# Side-chain changes in a minibinder against a DUF2501 protein

The site on this DUF2501 domain-containing protein from the Brucella/Ochrobactrum group posed a problem of mixed chemistry. Its helices and strands placed alanine, isoleucine and methionine among numerous glutamines, so a binder had to cover nonpolar surface while accommodating polar groups.

Target sequence: MKNAGICAFILASATAGSAMAQGQATQQMTPEALYKAAQNQLGIVEYCKDKGFATQEDIDSQQSIMKIMQAPADKSGLEEAQAAGKKGVVQSMGQETDVEDYAKTSGKSVEPFCQQITSAIKQAAAQLPK

Starting binder of 89 residues: MSKFEKIKKKFEKLLKALAKGYSKDQKEAYNEFNELIKELEKAKDIKELKKAIKEAIKKIEKKAAKNIEYFPIEFILAVILVVIEKEEK

In silico complex, binder last:
């Protein structure tokens, strides 16, 4: 049947050749970058819960882990990072991967990835100060 | 017996437990856990341990860009680093 939007696929063309590099890699592991990645992972856990592969306890654990991290004073971009995660998009240090696209290309489902994320959250939460 | 040795053993145990969640079909990620544990064994003090973790995060971040199976490894290393920094205080 006929359908509009056939060719509206937007490939994110990342020309990452920024001239902003000060003789260092363009990515830096800062408290702000780590917190933003953790915010994205909170969204990923919510995505996994919606798929039936995580629980509310996993969400609560991720939030608890984030409490020991240094939240940035500038909160711009945090809500967007979580929203991307809720759609199954992993964002880490300027890289972006759609979990379902990855699973499809690799011949896997999303379930093993969700299980590995929740396992990491459980193990990390066990290390939090009491 | 030392505070450093207790911290190192705790993180080795954590990484081994996380590795059990990976299947043998995820050979690259599974082997990375083993290599990480071996690198942590070489650290002789908290400074070396922190340095080893930071270097591992950079290496894993590059791998995670091409294979999201490394993303949980990157996450757990970042948490370990935060915990270590809090325990130094």
């Amino acid at each position: 049947m006929k359908n509009a939007g056939i060719c509206a696929f937007i490939l994110a063309s990342a020309t990452a050749g920024s001239a902003m590099a000060q003789g260092q890699a363009t990515q830096q592991m800062t408290p702000e970058a780590l917190y933003k990645a953790a915010q994205n992972q909170l969204g990923i856990v919510e995505y996994c819960k919606d798929k039936g592969f995580a629980t509310q306890e996993d969400i609560d654990s991720q939030q608890s882990i984030m409490k020991i991290m240094q939240a940035p004073a500038d909160k711009s971009g945090l809500e967007e990072a979580q929203a991307a995660g809720k759609k199954g998009v992993v964002q880490s240090m300027g890289q972006e991967t759609d979990v379902e696209d990855y699973a499809k290309t690799s011949g896997k489902s999303v379930e093993p990835f969700c299980q590995q994320i929740t396992s990491a959250i459980k193990q990390a939460a066990a290390q939090l100060p009491k | 017996m030392s505070k450093f040795e207790k911290i190192k053993k705790k993180f080795e145990k954590l990484l081994k437990a996380l590795a059990k969640g990976y299947s043998k079909d995820q050979k690259e990620a599974y082997n990375e856990f083993n290599e990480l544990i071996k690198e942590l064994e070489k650290a002789k003090d908290i400074k070396e341990l922190k340095k080893a973790i930071k270097e591992a995060i950079k290496k894993i971040e590059k791998k995670a860009a091409k294979n999201i199976e490394y993303f949980p490894i990157e996450f757990i290393l970042a948490v370990i680093l935060v915990v270590i920094e809090k325990e130094e205080k």

All structures and outcomes were computed, and none was confirmed by experiment. Each step changed the best binder so far, called the reference.

## Lysine 66 to tryptophan, phenylalanine 75 to leucine

This pair ranked lower than the starting design. Binder Phe75 had touched target Gln41, Gln62, Ile65, Ala120, Ile121 and Ala124, whereas leucine reached only Ala38 and Gln41, probably underfilling the space between these helices. The tryptophan found no stable contact.

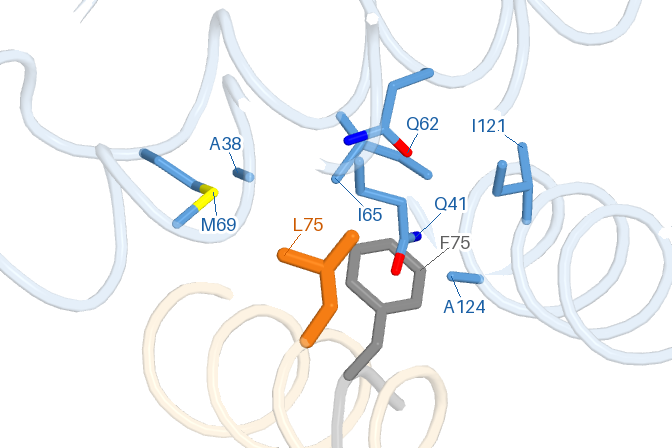
Phenylalanine 75 (gray) to leucine (orange), with target residues including Gln41, Gln62 and Ile65 in blue. In every panel, a dashed line is a polar contact in that particular model; some don't hold up in repeat predictions, and the text doesn't count them.

## Lysine 54 to aspartate, glutamate 69 to alanine

The variant was predicted to bind worse. Alanine removed the salt bridge to target Lys108, and aspartate gave up the lysine's contact with target Met29. Either loss could have been responsible.

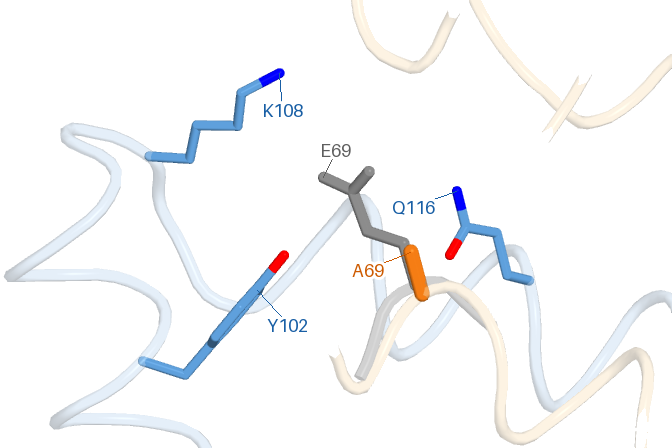
Glutamate 69 to alanine, near target Tyr102, Lys108 and Gln116.

## Alanine 65 to serine, glutamate 69 to lysine

These changes were inferior by the score. Serine rested against target Gln95 as alanine had. Lysine replaced the salt bridge with a positive charge near target Lys108, the likelier source of the penalty.

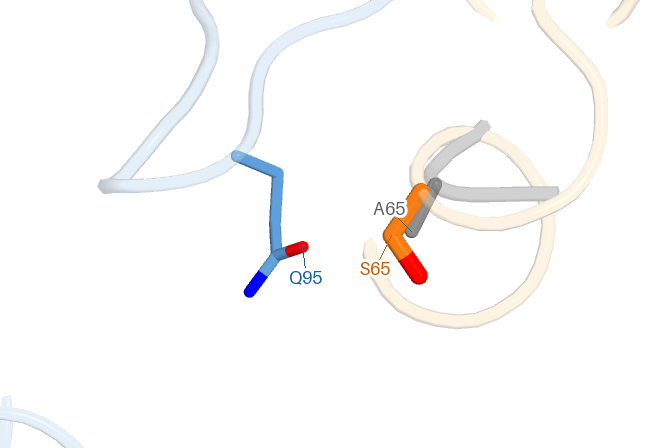
Alanine 65 to serine, beside target Gln95.

## Isoleucine 57 to valine, phenylalanine 75 to leucine

The design ranked far lower and could not be placed reliably on the target. Both side chains shrank, one formerly against target Met29 and the other between the target helices, but the cause remained uncertain without a dependable structure.

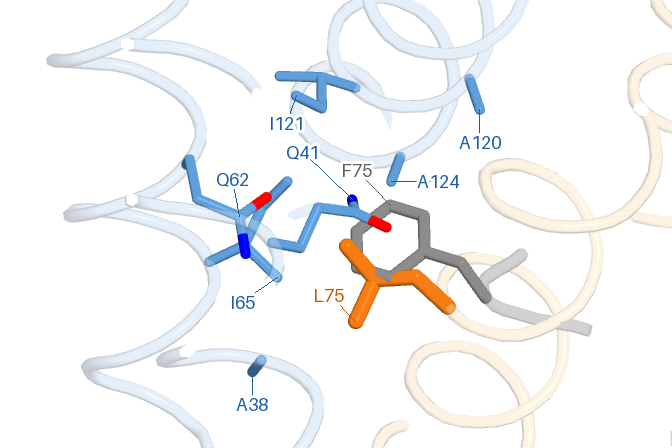
Phenylalanine 75 to leucine, overlaid on the reference pose near target Gln41, Ile65 and Ile121.

## Alanine 64 to histidine, isoleucine 68 to proline

This combination ranked higher and became the reference. Proline kept isoleucine's contacts with target Thr97, Val99, Tyr102 and Phe113, while histidine made no lasting contact. Elsewhere, binder Phe11 and Leu14 reached target Leu128. Proline often suits a helix's first turn and may have steadied the start of binder helix 4, although its effect was not isolated.

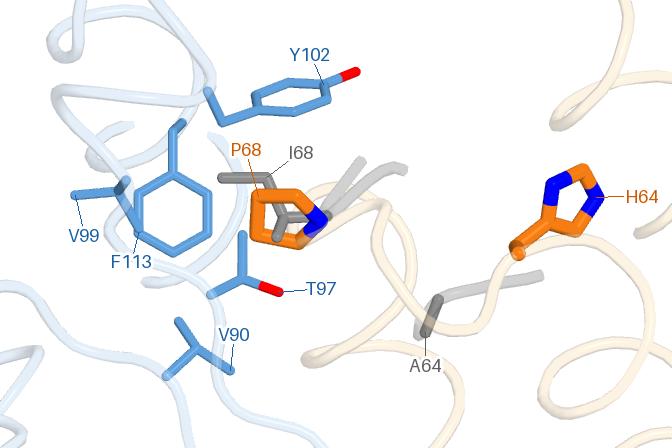
Isoleucine 68 to proline and alanine 64 to histidine, with target Thr97, Tyr102 and Phe113.

## Alanine 56 to glycine, glutamate 69 to proline

Predicted binding was far worse, and no reliable placement emerged. Proline could supply neither glutamate's salt bridge to target Lys108 nor its hydrogen bond to target Tyr102. Glycine, at a position without stable target contact, may have weakened binder helix 3.

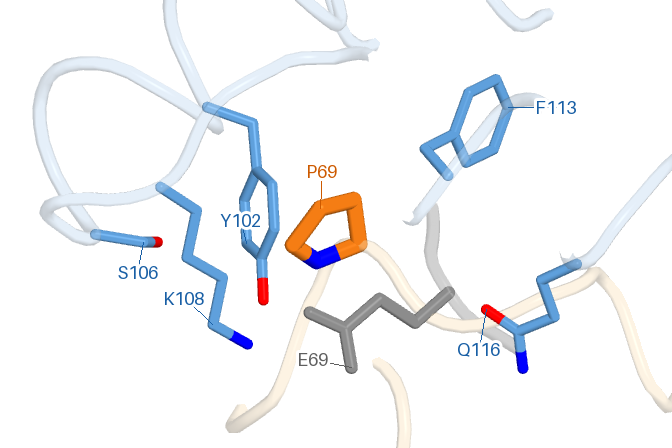
Glutamate 69 to proline, overlaid on the reference pose near target Tyr102 and Lys108.

## Glutamate 69 to glutamine, phenylalanine 71 to glutamate

The pair ranked below the reference. Glutamine still lay against target Tyr102 but lost the hydrogen bond and salt bridge. Binder Glu71 retained target Val90 while losing Gln41 and Ser92, and partly burying its charge may have added a cost.

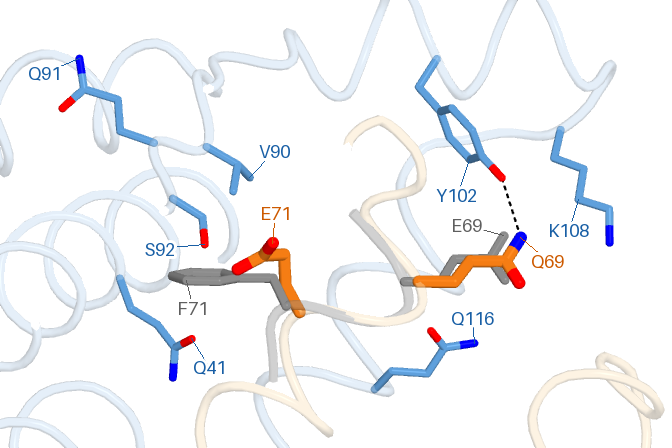
Phenylalanine 71 to glutamate and glutamate 69 to glutamine, with target Val90, Tyr102 and Lys108.

## Lysine 10 to arginine, phenylalanine 71 to glutamine

The result was superior by the score, and both changes were carried forward. Where lysine had only grazed target Gln127, arginine hydrogen-bonded to its backbone and side chain. Glutamine kept the contact with target Val90, added Ile117 and hydrogen-bonded to Gln41, as phenylalanine could not. New bonds at either position plausibly helped, though the binder also shifted.

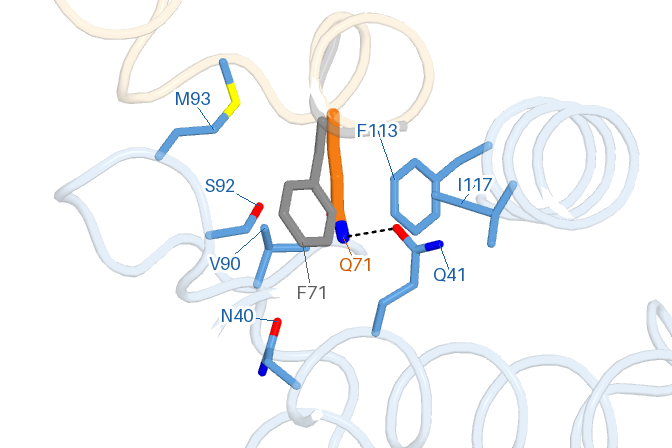
Phenylalanine 71 to glutamine, among target Gln41, Val90 and Ile117.

## Glutamine 71 to threonine, proline 72 to methionine

This step ranked far lower. Threonine, probably too short, lost the bond to target Gln41 and the contact with Ile117. Methionine touched the same target residues as proline, Gln116 and Ile117, gaining no partner for its added length.

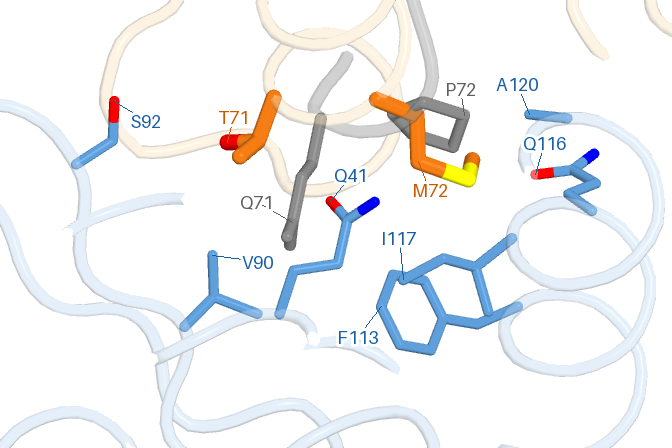
Glutamine 71 to threonine and proline 72 to methionine, with target Gln41, Gln116 and Ile117.

## Leucine 14 to valine, valine 79 to glycine

The smaller side chains were predicted to bind much worse. Valine lost target Gln123, glycine lost target Ala124, and binder Phe75 and Ile76 also left that alanine as the pose moved. Thinner packing and a more flexible helix were both plausible causes.

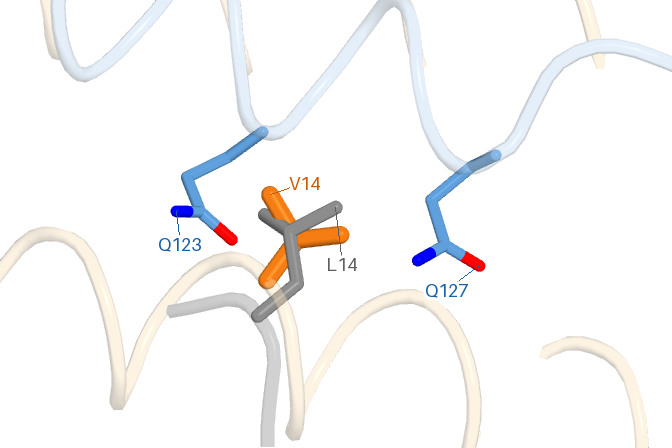
Leucine 14 to valine, beside target Gln123 and Gln127.

## Isoleucine 60 to valine, glutamate 74 to glutamine

The score placed this variant below the reference. Glutamine gained a hydrogen bond to target Ser92, which glutamate had only brushed, and binder position 60 remained out of steady contact. The pose shifted, but the contacts did not explain the decline.

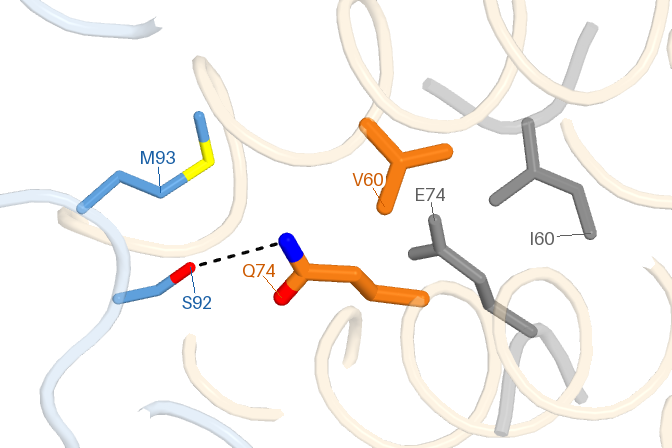
Glutamate 74 to glutamine and isoleucine 60 to valine, with target Ser92 and Met93.

## Glutamine 26 to asparagine, phenylalanine 75 to tyrosine

This design was predicted to bind better and became the reference. Tyrosine gave up several of phenylalanine's contacts but kept target Gln41, reached Met69 and hydrogen-bonded to Gln62. Asparagine lost a bond to target Gln116, making the hydroxyl-bearing ring the likelier, though unproven, contributor.

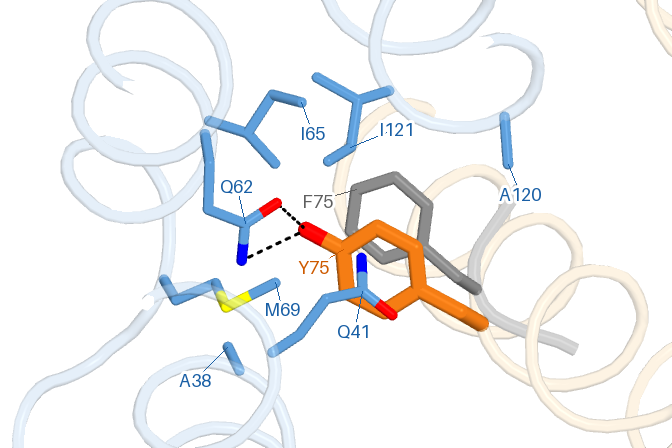
Phenylalanine 75 to tyrosine, among target Gln41, Gln62 and Met69.

## Proline 72 to phenylalanine, valine 83 to isoleucine

Together these ranked higher and were retained. Proline had touched target Gln116 and Ile117, whereas phenylalanine spanned Gln41, Ile117, Ala120 and Ile121. Isoleucine settled against target Gln127 and Leu128, where valine had made little contact. Both changes appeared to extend nonpolar packing.

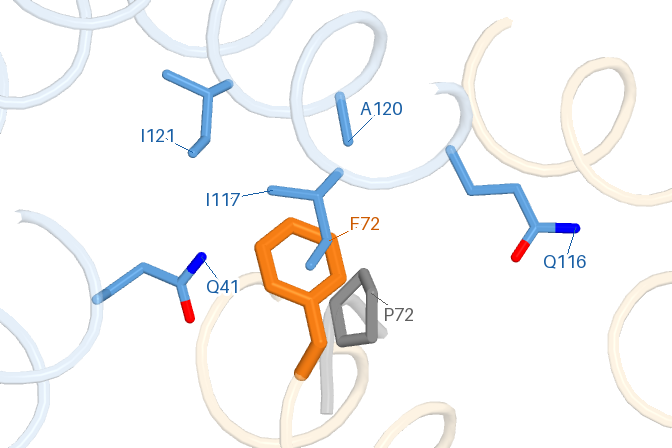
Proline 72 to phenylalanine, with target Gln41, Ile117, Ala120 and Ile121.

## Leucine 18 to glutamine, tyrosine 75 to phenylalanine

The variant was far inferior by the score. Without its hydroxyl, the ring lost the bond to target Gln62 and contacts with Leu34 and Ala37. Glutamine added bonds to the target backbone at Gln116 and Ala120. This supported a role for tyrosine, although replacing a nonpolar leucine may also have been costly.

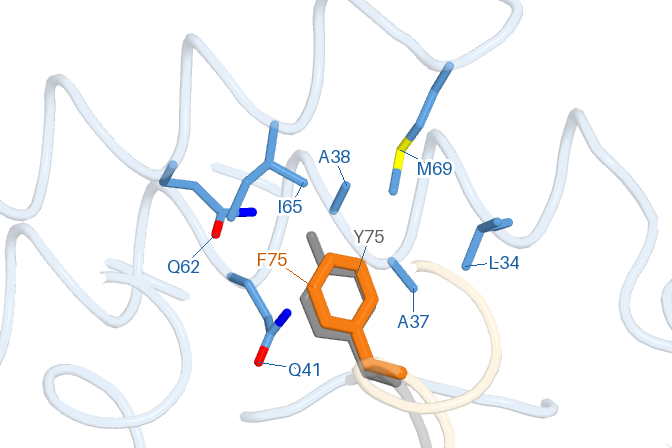
Tyrosine 75 to phenylalanine, near target Leu34, Ala37 and Gln62.

## Proline 68 to isoleucine, glutamine 71 to phenylalanine

Restoring these starting residues lowered the rank. Isoleucine lacked proline's contact with target Phe113, and phenylalanine gained target Ala37 but lost the hydrogen bond that glutamine by then made to target Thr97. The two effects could not be separated.

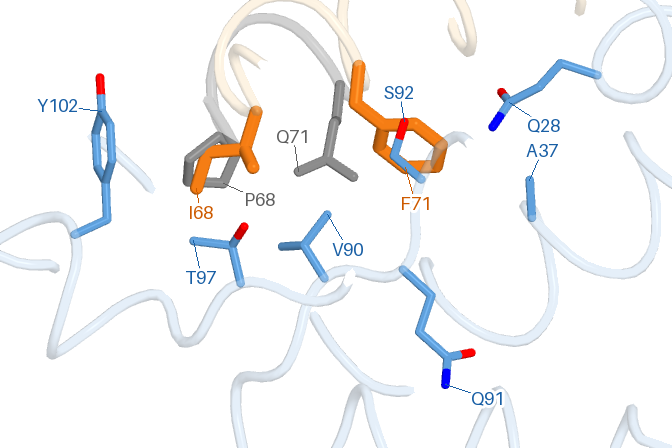
Glutamine 71 to phenylalanine and proline 68 to isoleucine, with target Val90, Thr97 and Tyr102.

## Tyrosine 22 to glutamate, glutamate 61 to alanine

Modelled binding worsened. The new glutamate kept tyrosine's contact with target Gln116 and added a hydrogen bond, while binder position 61 stayed marginal. The binder moved and its Gln71 left target Ser92, but no clear cause emerged.

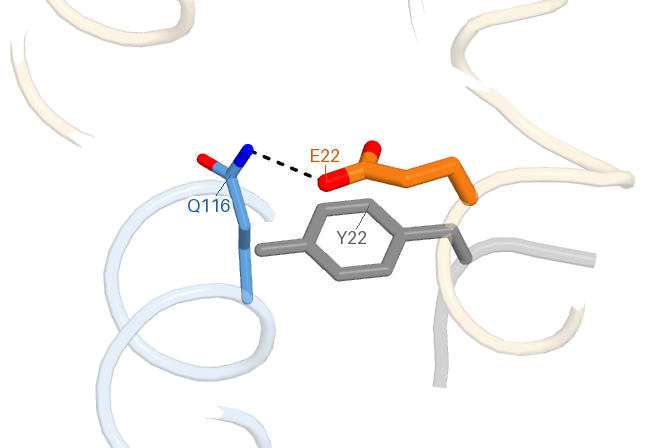
Tyrosine 22 to glutamate, beside target Gln116.

## Leucine 18 to isoleucine, asparagine 67 to glycine

The rank was essentially unchanged, and the reference was kept. Isoleucine covered target Ala120 as leucine had. Glycine lost asparagine's hydrogen bond to target Tyr102, but a new one from the backbone of binder Lys66 may have compensated.

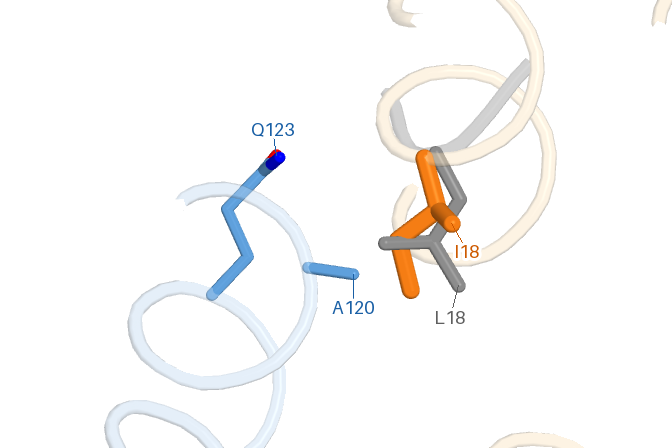
Leucine 18 to isoleucine, near target Ala120 and Gln123.

## The resulting design and the target's preferences

The best design ranked far above the start and carried Arg10, Asn26, His64, Pro68, Gln71, Phe72, Tyr75 and Ile83. Its interface was predicted with confidence.

Final sequence: MSKFEKIKKRFEKLLKALAKGYSKDNKEAYNEFNELIKELEKAKDIKELKKAIKEAIKKIEKKHAKNPEYQFIEYILAVILVIIEKEEK

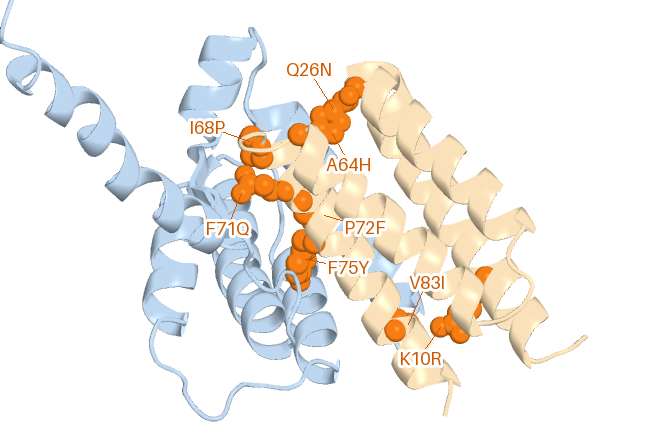
The final complex, with the target pale blue, the binder pale orange and changed side chains as orange spheres.

Because changes came in pairs, preferences at single positions remained inferences. The predictions favored an interface carried by binder helix 4: proline at 68 against target Tyr102 and Phe113, glutamate at 69 for target Lys108, and a neutral, hydrogen-bonding glutamine at 71. They also favored phenylalanine at 72 over target Ile117 and Ile121, and tyrosine at 75 reaching target Gln62. Aliphatic side chains at binder positions 14, 18, 79 and 83 supplied the surrounding packing, and arginine at 10 bonded to target Gln127.

The predictions disfavored designs that removed the negative charge at binder position 69, charged or shortened the side chain at 71, or trimmed those at 14, 75 and 79. An extra hydrogen bond was not by itself enough to raise a design's rank.